The target is a nuclear transport factor 2 family protein from Novosphingobium, and the chain shown may be one domain of it.

Target sequence: MGAVQPVDLESVCAVLAIHTLKARYFRAIDTRDWALLRTLFTPDATLHFTEAQNAPLGLEASISFIASGMEGSTSVHHGHMPEIEIISPKAARGIWAMEDRLWWQPGSASRLGLATLQGCGHYYETYAHHDDGWRISSLRLVRQWVNAVPATEINDNGTQHRETTQ

Starting binder, a 63-residue minibinder: MELQEFVRGLRKILEADDDDVDEEIERLAGAFGEYRWLAELAIRFRRDRDGSDPDAFFAIFAA

Backbone model:
């Protein structure tokens, strides 16, 4: 019932490939490498950041949305201890515990006036294998907790939004 | 209770964009005290912007 999937070489290779795939997802986001990010998904992939949107978006819309949310920040996104299940030679799914943190430089607060943002949750993903490798076919992120520090929390005497320089 | 329920409620309020939005956000914050900081941020977002698309507010939860 909670048993680990039987081990064979093909399944082990698939699991390792999916680990690399997800590691590249995080690196692409954190280095703003949108071209790399695009290559990690099937062309018809759907992404759903459940706190951000009511419904899944296609790949191009999702990349634009991620870029908007990351604007001006330094970020780190990590996934951990994945539960990866190989369903067939062409299909797999995974659950990743995750945590992330974003920072905005002093004087360059987010559009929402944040200095930092952090949270944790889980990615629920599916993967498909085509002729040239494994790619993400769907991604659903559900956060359990988020927290932020406003850029102007100390200075609340009618202080306006902190989008400008110091 | 949960972040998901709070965010769903907040998004619905922001999408409706009625004149009593701030009052509705405050009522939601009362029910979900742990996320009062997010409710206050949403009110500030509305005051400082021209009523920008709610997606702009929530984009920070992407990725």
């Amino acid at each position: 019932m909670g048993a680990v999937q039987p081990v064979d070489l093909e399944s082990v290779c698939a699991v390792l490939a999916i680990h690399t795939l997800k590691a590249r997802y995080f690196r692409a986001i954190d280095t703003r490498d949108w071209a790399l990010l695009r290559t990690l998904f099937t062309p018809d992939a759907t992404l759903h950041f459940t706190e951000a949107q009511n419904a899944p978006l296609g790949l191009e819309a999702s990349i634009s949305f991620i870029a908007s949310g990351m604007e001006g920040s330094t970020s780190v996104h990590h996934g951990h201890m994945p539960e990866i299940e190989i369903i067939s030679p062409k299909a797999a799914r995974g659950i990743w515990a995750m945590e992330d943190r974003l920072w905005w430089q002093p004087g360059s607060a987010s559009r929402l006036g944040l200095a930092t943002l952090q949270g944790c949750g889980h990615y629920y993903e599916t993967y498909a294998h085509h002729d040239d490798g494994w790619r993400i076919s769907s991604l659903r992120l559900v956060r359990q907790w988020v927290n932020a520090v406003p850029a102007t929390e100390i200075n609340d005497n009618g202080t306006q939004h902190r989008e400008t320089t110091q | 209770m949960e972040l998901q329920e709070f965010v769903r409620g907040l998004r619905k309020i922001l999408e409706a964009d009625d004149d009593d939005v701030d009052e509705e956000i405050e009522r939601l914050a009362g029910a979900f005290g742990e996320y009062r900081w997010l409710a206050e941020l949403a009110i500030r977002f509305r005051r400082d912007r021209d009523g920008s698309d709610p997606d702009a507010f929530f984009a920070i939860f992407a990725a």

Every structure and every outcome below is computed, not measured: each verdict on binding rests on how good the interface looks in a predicted structure.

The first round makes two swaps in the binder, V7R and L41V. Val7, on helix 1, lies against the target's Glu51, while Leu41, on helix 3, sits against target residues Leu112 and Leu114. The thing to know about V7R with L41V is that the pair is predicted to weaken the interaction with the target, so the starting design remains the parent sequence. Arg7 actually gains contacts: it hydrogen-bonds to Asn54 and to the backbone of Thr50 and Gln53. But the whole binder shifts, Val41 now meets Val146 instead of the two leucines, and binder Leu3 loses Glu51, Arg143 and Trp145. The long, charged arginine may be what moves the binder, though the pairing leaves this open.

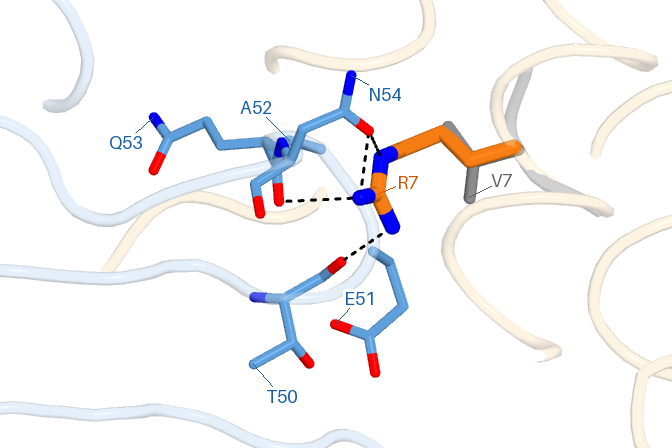
V7R in close-up, with the old side chain in gray, the new one in orange and target residues Thr50, Glu51, Ala52, Gln53 and Asn54 in blue. Each close-up shows one of several predicted models, with close polar atoms joined by dashes; only those that persist from model to model count as bonds in the text.

The next round pairs Q4W with E15L, both on helix 1. Gln4 hydrogen-bonds to target residues Thr50 and Glu51 and also touches Val142; Glu15 hydrogen-bonds to Asn54. Were the binder to take on Q4W and E15L, the expected result would be a loss of binding, and neither swap is kept. Trp4 still rests on Glu51 but makes no hydrogen bond, and Leu15 has no lasting contact with the target. A large, mostly nonpolar ring is probably a poor match for the polar Thr50 and Glu51, but the cost can't be divided between the two swaps.

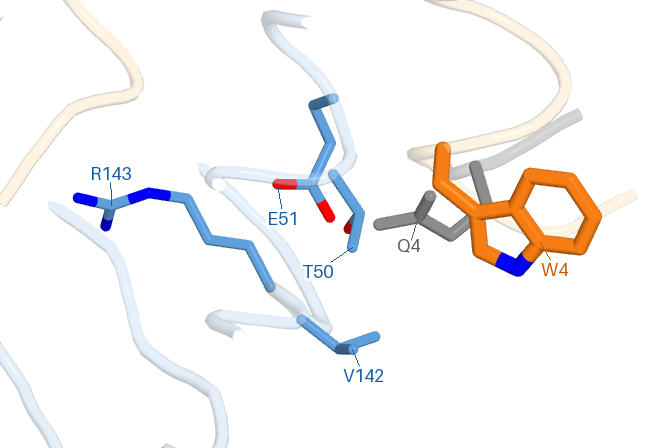
Q4W in close-up, with target residues Thr50, Glu51, Val142 and Arg143.

Now come E34I and A62L, in two of the binder's loops. Glu34 only grazes the target's Trp145. Ala62, near the end of the chain, nestles against Phe49, Phe65 and Ile66, and its backbone hydrogen-bonds to Arg143. Applied to this binder, E34I plus A62L is predicted to be detrimental to binding the target, and the parent sequence is unchanged. Ile34 does no more than Glu34 did. Leu62 keeps all its old partners and adds Ala52, yet nearby Ala59 loses Phe65 and Leu3 loses Val146. The likely reading is that the pocket around residue 62 is already full, so a larger side chain pushes its neighbors away.

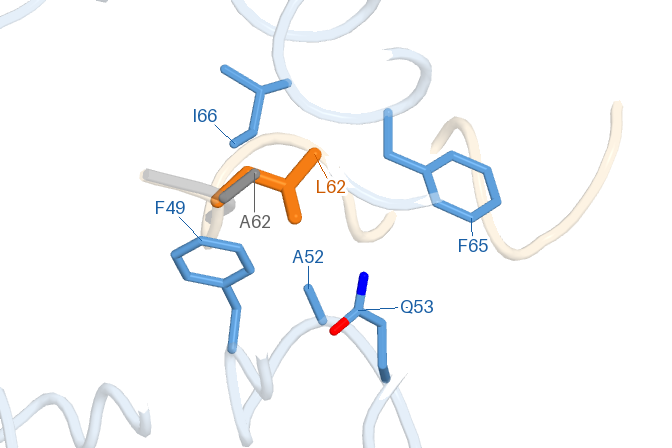
A62L in close-up, with target residues Phe49, Ala52, Gln53, Phe65 and Ile66.

Position 34 returns in the following round as E34F, together with Q4R. The old residues are the same as before: Glu34 beside Trp145, and Gln4 bonded to Thr50 and Glu51. Modelled interface of Q4R with E34F against the target: likely worse than that of the parent sequence, which therefore stands. Phe34 does settle against Trp145, as one aromatic ring often does with another. Arg4, however, finds no stable partner, and Glu15 loses its hydrogen bond to Asn54. The new aromatic contact apparently doesn't pay for what is lost elsewhere.

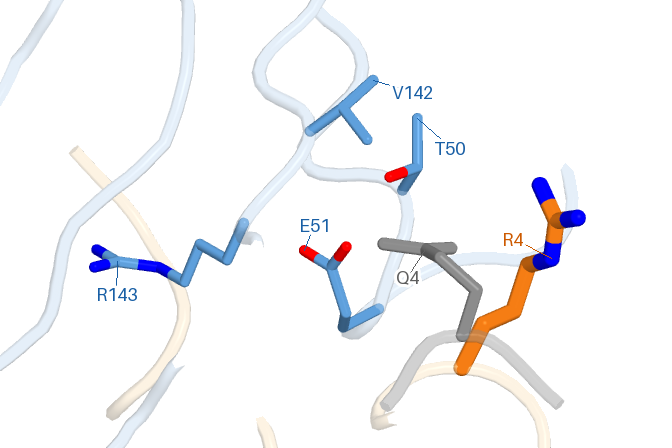
Q4R in close-up, with target residues Thr50, Glu51, Val142 and Arg143.

Two neighbors change next, F61Y and A62E. Phe61, on helix 4, lies against the target's Glu51, Ala52 and Val146, and its backbone hydrogen-bonds to Arg143. Ala62 fills the space by Phe49, Phe65 and Ile66. Against the target, the F61Y and A62E form is predicted to perform far worse than the parent sequence, and both swaps are dropped. The model no longer settles on a trustworthy placement for the binder, so no new contacts can be read. A negative charge at 62, facing two phenylalanines and an isoleucine, is a plausible cause, although the hydroxyl added at 61 may contribute.

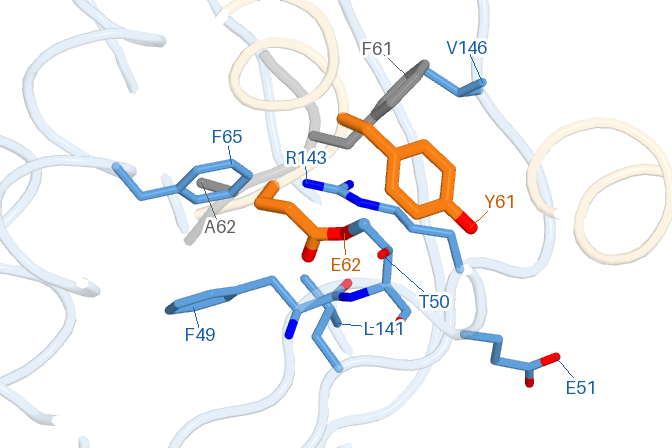
F61Y and A62E in close-up, with target residues Phe49, Thr50, Glu51, Phe65, Leu141, Arg143 and Val146.

The next swaps are L3I on helix 1 and I60D on helix 4. Leu3 touches a broad stretch of the target, namely Glu51, Arg143, Gln144, Trp145 and Val146. Ile60 sits against Leu112 and Leu117. The thing to know about L3I with I60D is that together they are predicted to weaken the interaction with the target; the parent sequence is retained. Ile3 keeps only Glu51 and Val146. Asp60 gains a hydrogen bond to Ser110 and a contact with Trp104, but loses Leu117. Placing a charge among leucines is usually costly, and one new hydrogen bond may not repay it.

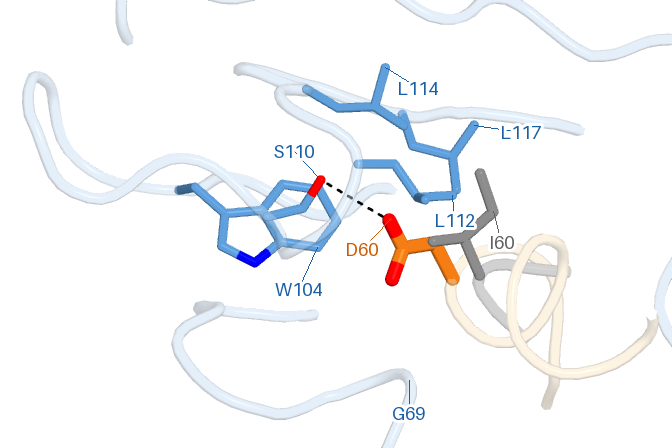
I60D in close-up, with target residues Gly69, Trp104, Ser110, Leu112, Leu114 and Leu117.

The binder's last two residues change together in A62I and A63Y. Ala62 has the partners already described. Ala63 touches the target's Ile29, Ile66 and His77, while its backbone hydrogen-bonds to Tyr25 and Tyr123. Were the binder to take on A62I and A63Y, the predicted result would be a loss of binding, so both alanines stay. Tyr63 keeps its backbone bonds and reaches new residues, among them Asp100, Leu102 and Leu117. Meanwhile Ala59 loses Phe65, and the backbone bonds from 61 and 62 to Arg143 disappear. More contact at the chain end seems to come at the expense of the surrounding fit, again as if space there were short.

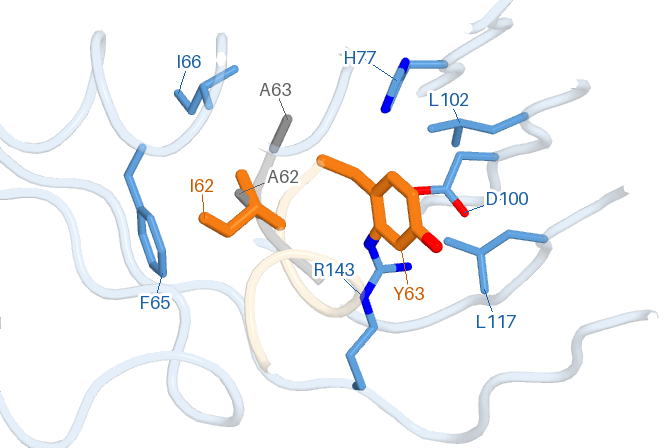
A62I and A63Y in close-up, with target residues Phe65, Ile66, His77, Asp100, Leu102, Leu117 and Arg143.

Q4R appears again, this time with L41A. Gln4 bonds to the target's Thr50 and Glu51, and Leu41 rests on Leu112 and Leu114. Applied to this binder, Q4R plus L41A is predicted to be roughly neutral for binding the target, and the parent sequence is kept. Arg4 ends up near Arg140, which carries the same charge, and Ala41 only brushes Leu112. Elsewhere, Trp37 trades Val146 and Asn147 for Pro150, Leu38 reaches Ala148 and Phe61 reaches Leu117. These gains may offset the losses.

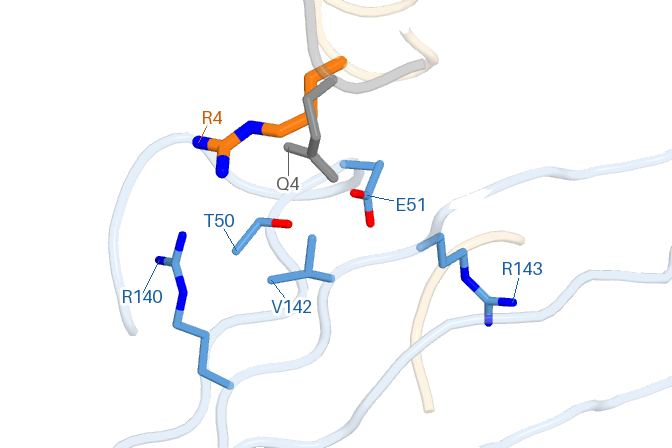
Q4R in close-up, with target residues Thr50, Glu51, Arg140, Val142 and Arg143.

V7I and A56D come next. Val7 lies against the target's Glu51; Ala56, on helix 4, comes only marginally close to Arg111. Modelled interface of V7I with A56D against the target: likely better than that of the parent sequence. Both swaps are carried forward, and the binder with Ile7 and Asp56 becomes the new parent sequence. The contacts hardly explain the gain, since Ile7 still meets Glu51 and Asp56 still only skims Arg111. A negative charge near a positive one is favorable in principle, but nothing here separates its effect from that of the slightly larger side chain at 7.

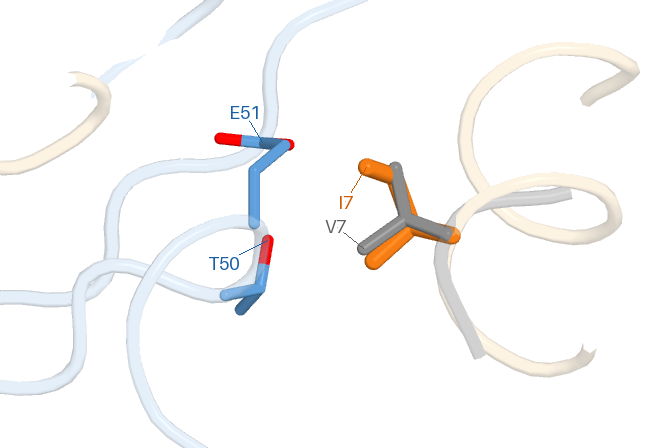
V7I in close-up, with target residues Thr50 and Glu51.

On this new parent, the swaps are E34Q and L41I. Glu34 now hydrogen-bonds to the target's Trp145, and Leu41 sits against Leu112 and Leu114. Against the target, the E34Q and L41I form is predicted to perform about on a par with the parent sequence, which is left as it is. Gln34 loses the bond to Trp145, while Ile41 keeps both leucines. Isoleucine is as greasy as leucine and about the same size, which probably explains why it fits there.

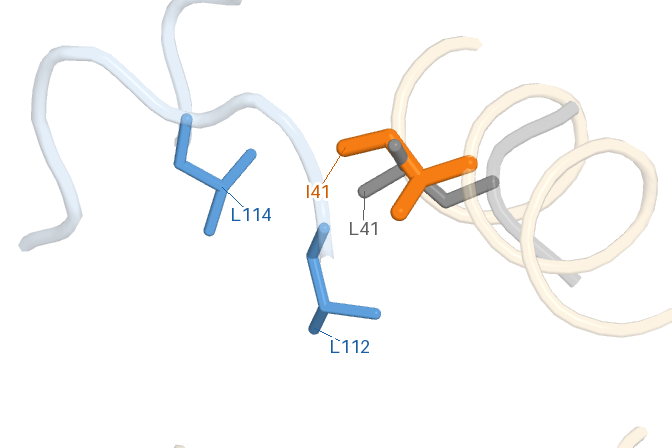
L41I in close-up, with target residues Leu112 and Leu114.

Helix 3 then receives W37N and D48R. Trp37 lies across the target's Val146, Asn147 and Ala148, and Asp48 has no lasting contact. The thing to know about W37N with D48R is that the pair is predicted to strengthen the interaction with the target. Both are carried forward, joining Ile7 and Asp56 in the parent sequence. The side chain of Asn37 hydrogen-bonds to the backbone of Ala148 and touches Pro150. Arg48 rests against Arg111 despite their like charges, which would not by itself be expected to help. The likelier benefit is a small polar side chain meeting polar backbone at 37, though the two swaps were never separated.

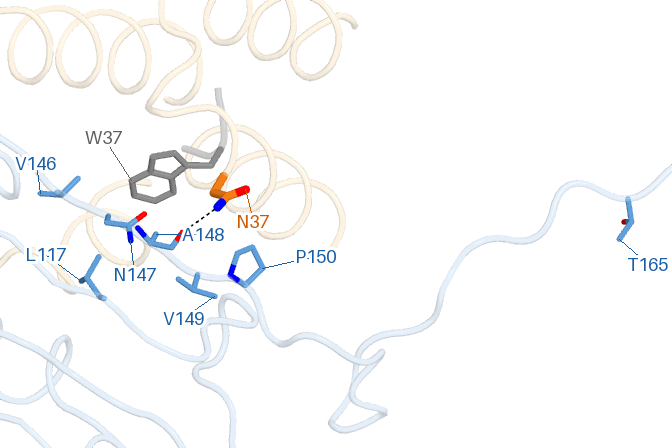
W37N in close-up, with target residues Leu117, Val146, Asn147, Ala148, Val149, Pro150 and Thr165.

The next pair is F45Q on helix 3 and D55N on helix 4. Phe45 sits against the target's Leu112, and Asp55 barely reaches Ala52 and Phe65. Were the binder to take on F45Q and D55N, the predicted result would be a large loss of binding, and the parent sequence holds. Asn55 makes firmer contact with Phe65, but Gln45 scarcely meets Leu112. Exchanging an aromatic ring for a polar amide beside a leucine is the more likely source of the damage.

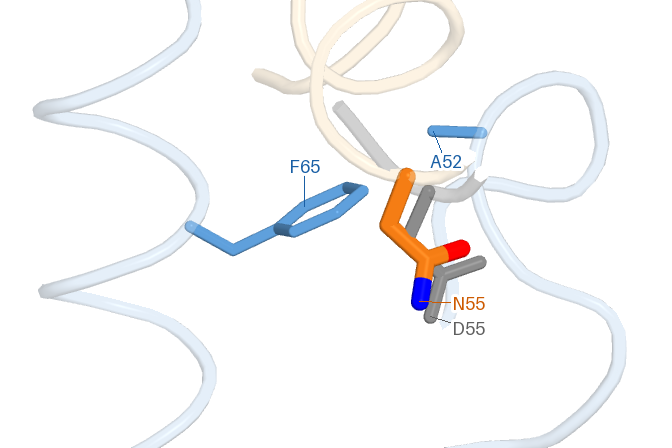
D55N in close-up, with target residues Ala52 and Phe65.

M1G and Q4R follow. Met1, in the loop that begins the chain, merely grazes the target's Gln144. In the current parent, Gln4 hydrogen-bonds to Glu51 and to the backbone of Arg143. Applied to this binder, M1G plus Q4R is predicted to be close to neutral for binding the target, and neither is adopted. Gly1 and Arg4 both lack stable contacts. However, Phe61 now touches Arg143, the backbone of Ala62 bonds to that same residue, and binder Arg44 meets Glu153. These changes may balance the bonds lost at 4.

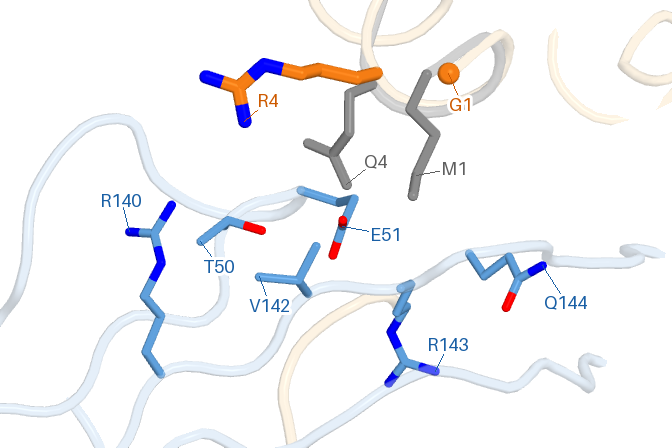
M1G and Q4R in close-up, with target residues Thr50, Glu51, Arg140, Val142, Arg143 and Gln144.

F45Q is tried again, now with I7S. Ile7 rests on the target's Glu51 and Phe45 on Leu112. Modelled interface of I7S with F45Q against the target: likely far worse than that of the parent sequence, so Ile7 and Phe45 remain. The side chain of Ser7 gains a hydrogen bond to the backbone of Glu51, but binder Arg11 loses Asn54, and Gln45 again has only a faint hold on Leu112. The lost nonpolar contact at 45 is a reasonable suspect, with Ser7 possibly adding to the harm.

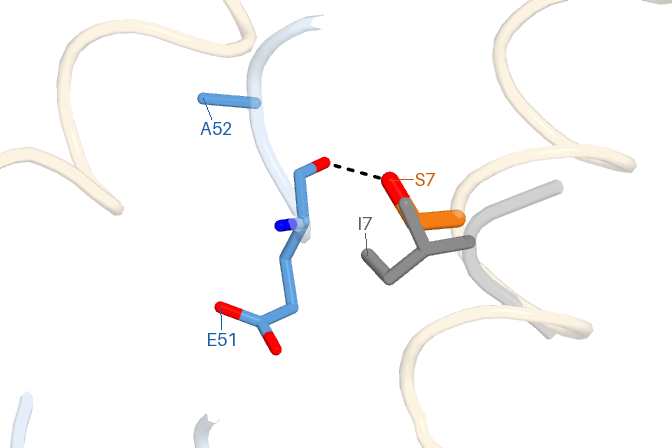
I7S in close-up, with target residues Glu51 and Ala52.

Y35T and R48K are next. Tyr35, in the loop before helix 3, lies against the target's Val146; Arg48 rests on Arg111. Against the target, the Y35T and R48K form is predicted to perform worse than the parent sequence, which is retained. Neither Thr35 nor Lys48 keeps a lasting contact, and Gln4 loses its bond to the backbone of Arg143. Threonine is much smaller than tyrosine and has no ring to cover Val146, a likely part of the cost.

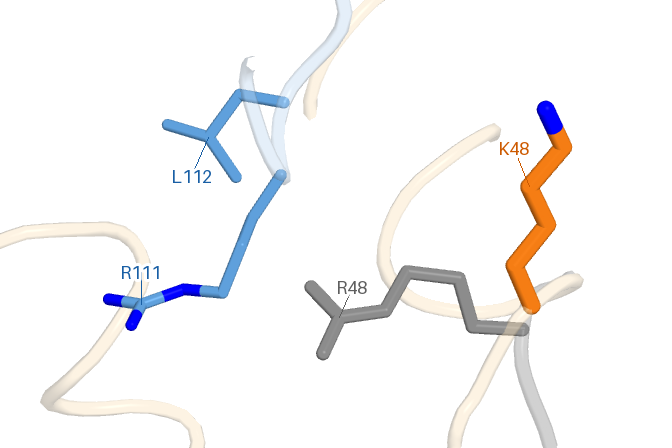
R48K in close-up, with target residues Arg111 and Leu112.

The following round joins R11E on helix 1 to F58P on helix 4. Arg11 hydrogen-bonds to the target's Asn54 and to the backbone of Ala52, and Phe58 lies against Ala52. The thing to know about R11E with F58P is that together they are predicted to weaken the interaction with the target severely; both are discarded. The model gives no dependable placement, so there are no new contacts to interpret. Proline tends to break helices, which makes F58P a strong suspect, but reversing the charge at 11 could also matter.

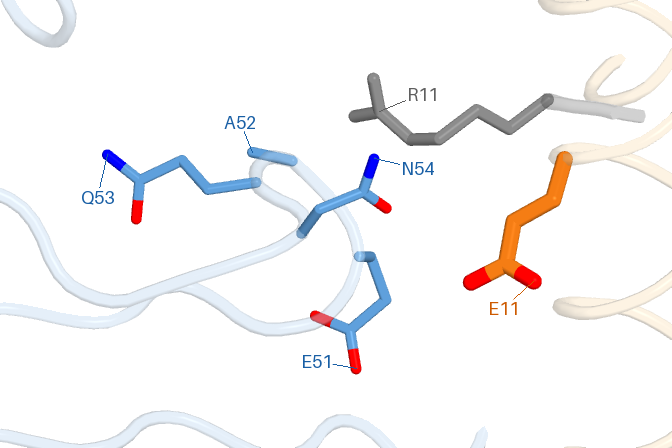
R11E in close-up, laid onto the parent's pose, with target residues Glu51, Ala52, Gln53 and Asn54.

M1G is then paired with R49H. Met1 still only skims the target's Gln144, and Arg49, in the loop after helix 3, has no lasting contact. Were the binder to take on M1G and R49H, the predicted result would be little or no change in binding, and the parent sequence stays. The side chain of His49 hydrogen-bonds to the backbone of Arg111, and Arg44 forms a salt bridge with Glu153. Against that, Leu3 loses Gln144 and Phe61 loses Leu117, so gains and losses may cancel.

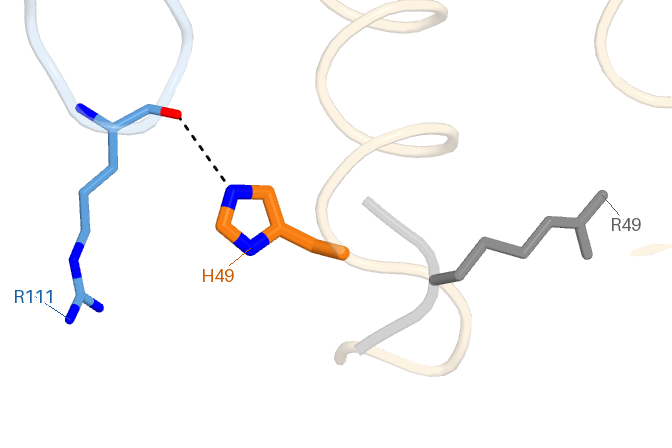
R49H in close-up, with the old binder laid onto the new pose and target residue Arg111.

Helix 4 takes both of the next swaps, F58M and A59V. Phe58 lies against the target's Ala52, and Ala59 against Phe65. Applied to this binder, F58M plus A59V is predicted to be strongly detrimental to binding the target, and neither is kept. Locally the contacts look healthy: Met58 still meets Ala52, and Val59 adds Ser68 and Gly69 to Phe65. But on helix 1, Leu3 loses Gln144 and Val146, and Arg11 loses some of its hold on Asn54. Extra bulk at 59 may push the binder out of register, though the contacts alone don't account for so large a drop.

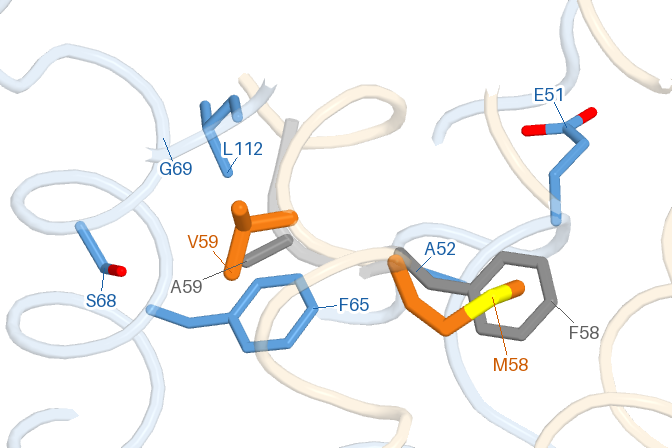
F58M and A59V in close-up, with target residues Glu51, Ala52, Phe65, Ser68, Gly69 and Leu112.

Y35G and A63L make up another round. Tyr35 covers the target's Val146, while Ala63 sits by Ile29, Ile66 and His77, its backbone bonded to Tyr25 and Tyr123. Modelled interface of Y35G with A63L against the target: likely far worse than that of the parent sequence, which is unchanged. Gly35 touches nothing. Leu63 reaches Met70 and Leu102 but loses the bond to Tyr25, and along helix 4 Phe57 loses Leu112 while Ile60 and Phe61 lose Leu117. A larger side chain at the chain end probably disturbs the helix before it, and the missing ring at 35 may add to the loss.

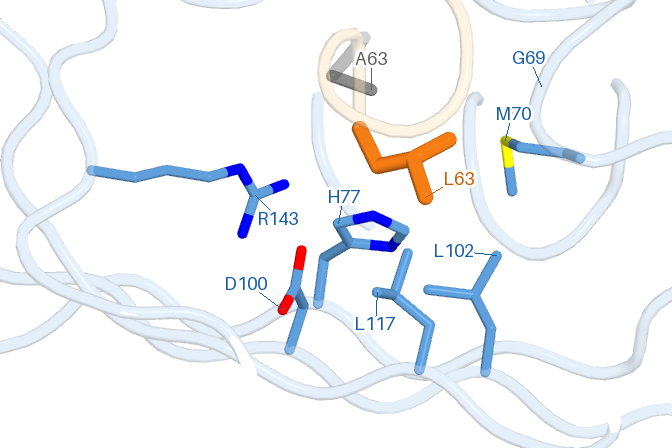
A63L in close-up, with target residues Gly69, Met70, His77, Asp100, Leu102, Leu117 and Arg143.

The best design overall is therefore the parent sequence that carries V7I, A56D, W37N and D48R, and it is predicted to bind far better than the starting design.

Best design: MELQEFIRGLRKILEADDDDVDEEIERLAGAFGEYRNLAELAIRFRRRRDGSDPDDFFAIFAA

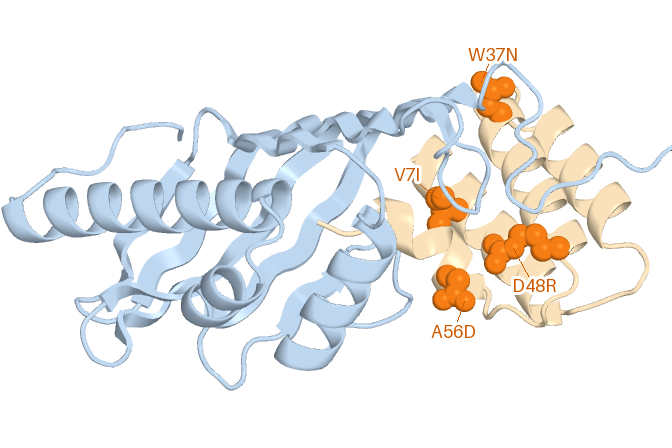
The whole complex, with the target in pale blue, the binder in pale orange and the side chains that differ from the starting design as orange spheres.

What the predictions favor for this target is a binder with a nonpolar core, tight packing at its chain end and a few well-placed polar groups. Phe45, Phe57 and Ile60 gather around the target's Leu112, and they should stay greasy: both rounds with glutamine at 45 fare far worse, and aspartate at 60 appears in a losing pair. Position 41 is more forgiving, since isoleucine and even alanine appear in neutral pairs.

The chain end needs small residues. Every larger side chain tried at 62 or 63 comes with a predicted loss, as does valine at 59, even where it adds contacts. More contact is not always better contact. Position 35 seems to want its aromatic ring against Val146, since both threonine and glycine accompany losses. Position 7 favors a modest nonpolar side chain: isoleucine belongs to a winning pair, arginine and serine to losing ones.

Polar groups help most where they meet polar partners, as Asn37 does at the backbone of Ala148 and Arg11 does at Asn54 and Ala52. Gln4 makes good bonds, yet arginine there is neutral in two of three pairs, so it looks replaceable, and Met1 matters little. The things to avoid are charge among the target's phenylalanines and leucines, proline within helix 4, and bulk where the fit is already close. Because the swaps were always made in pairs, each of these lessons is a well-supported suspicion, not an isolated effect.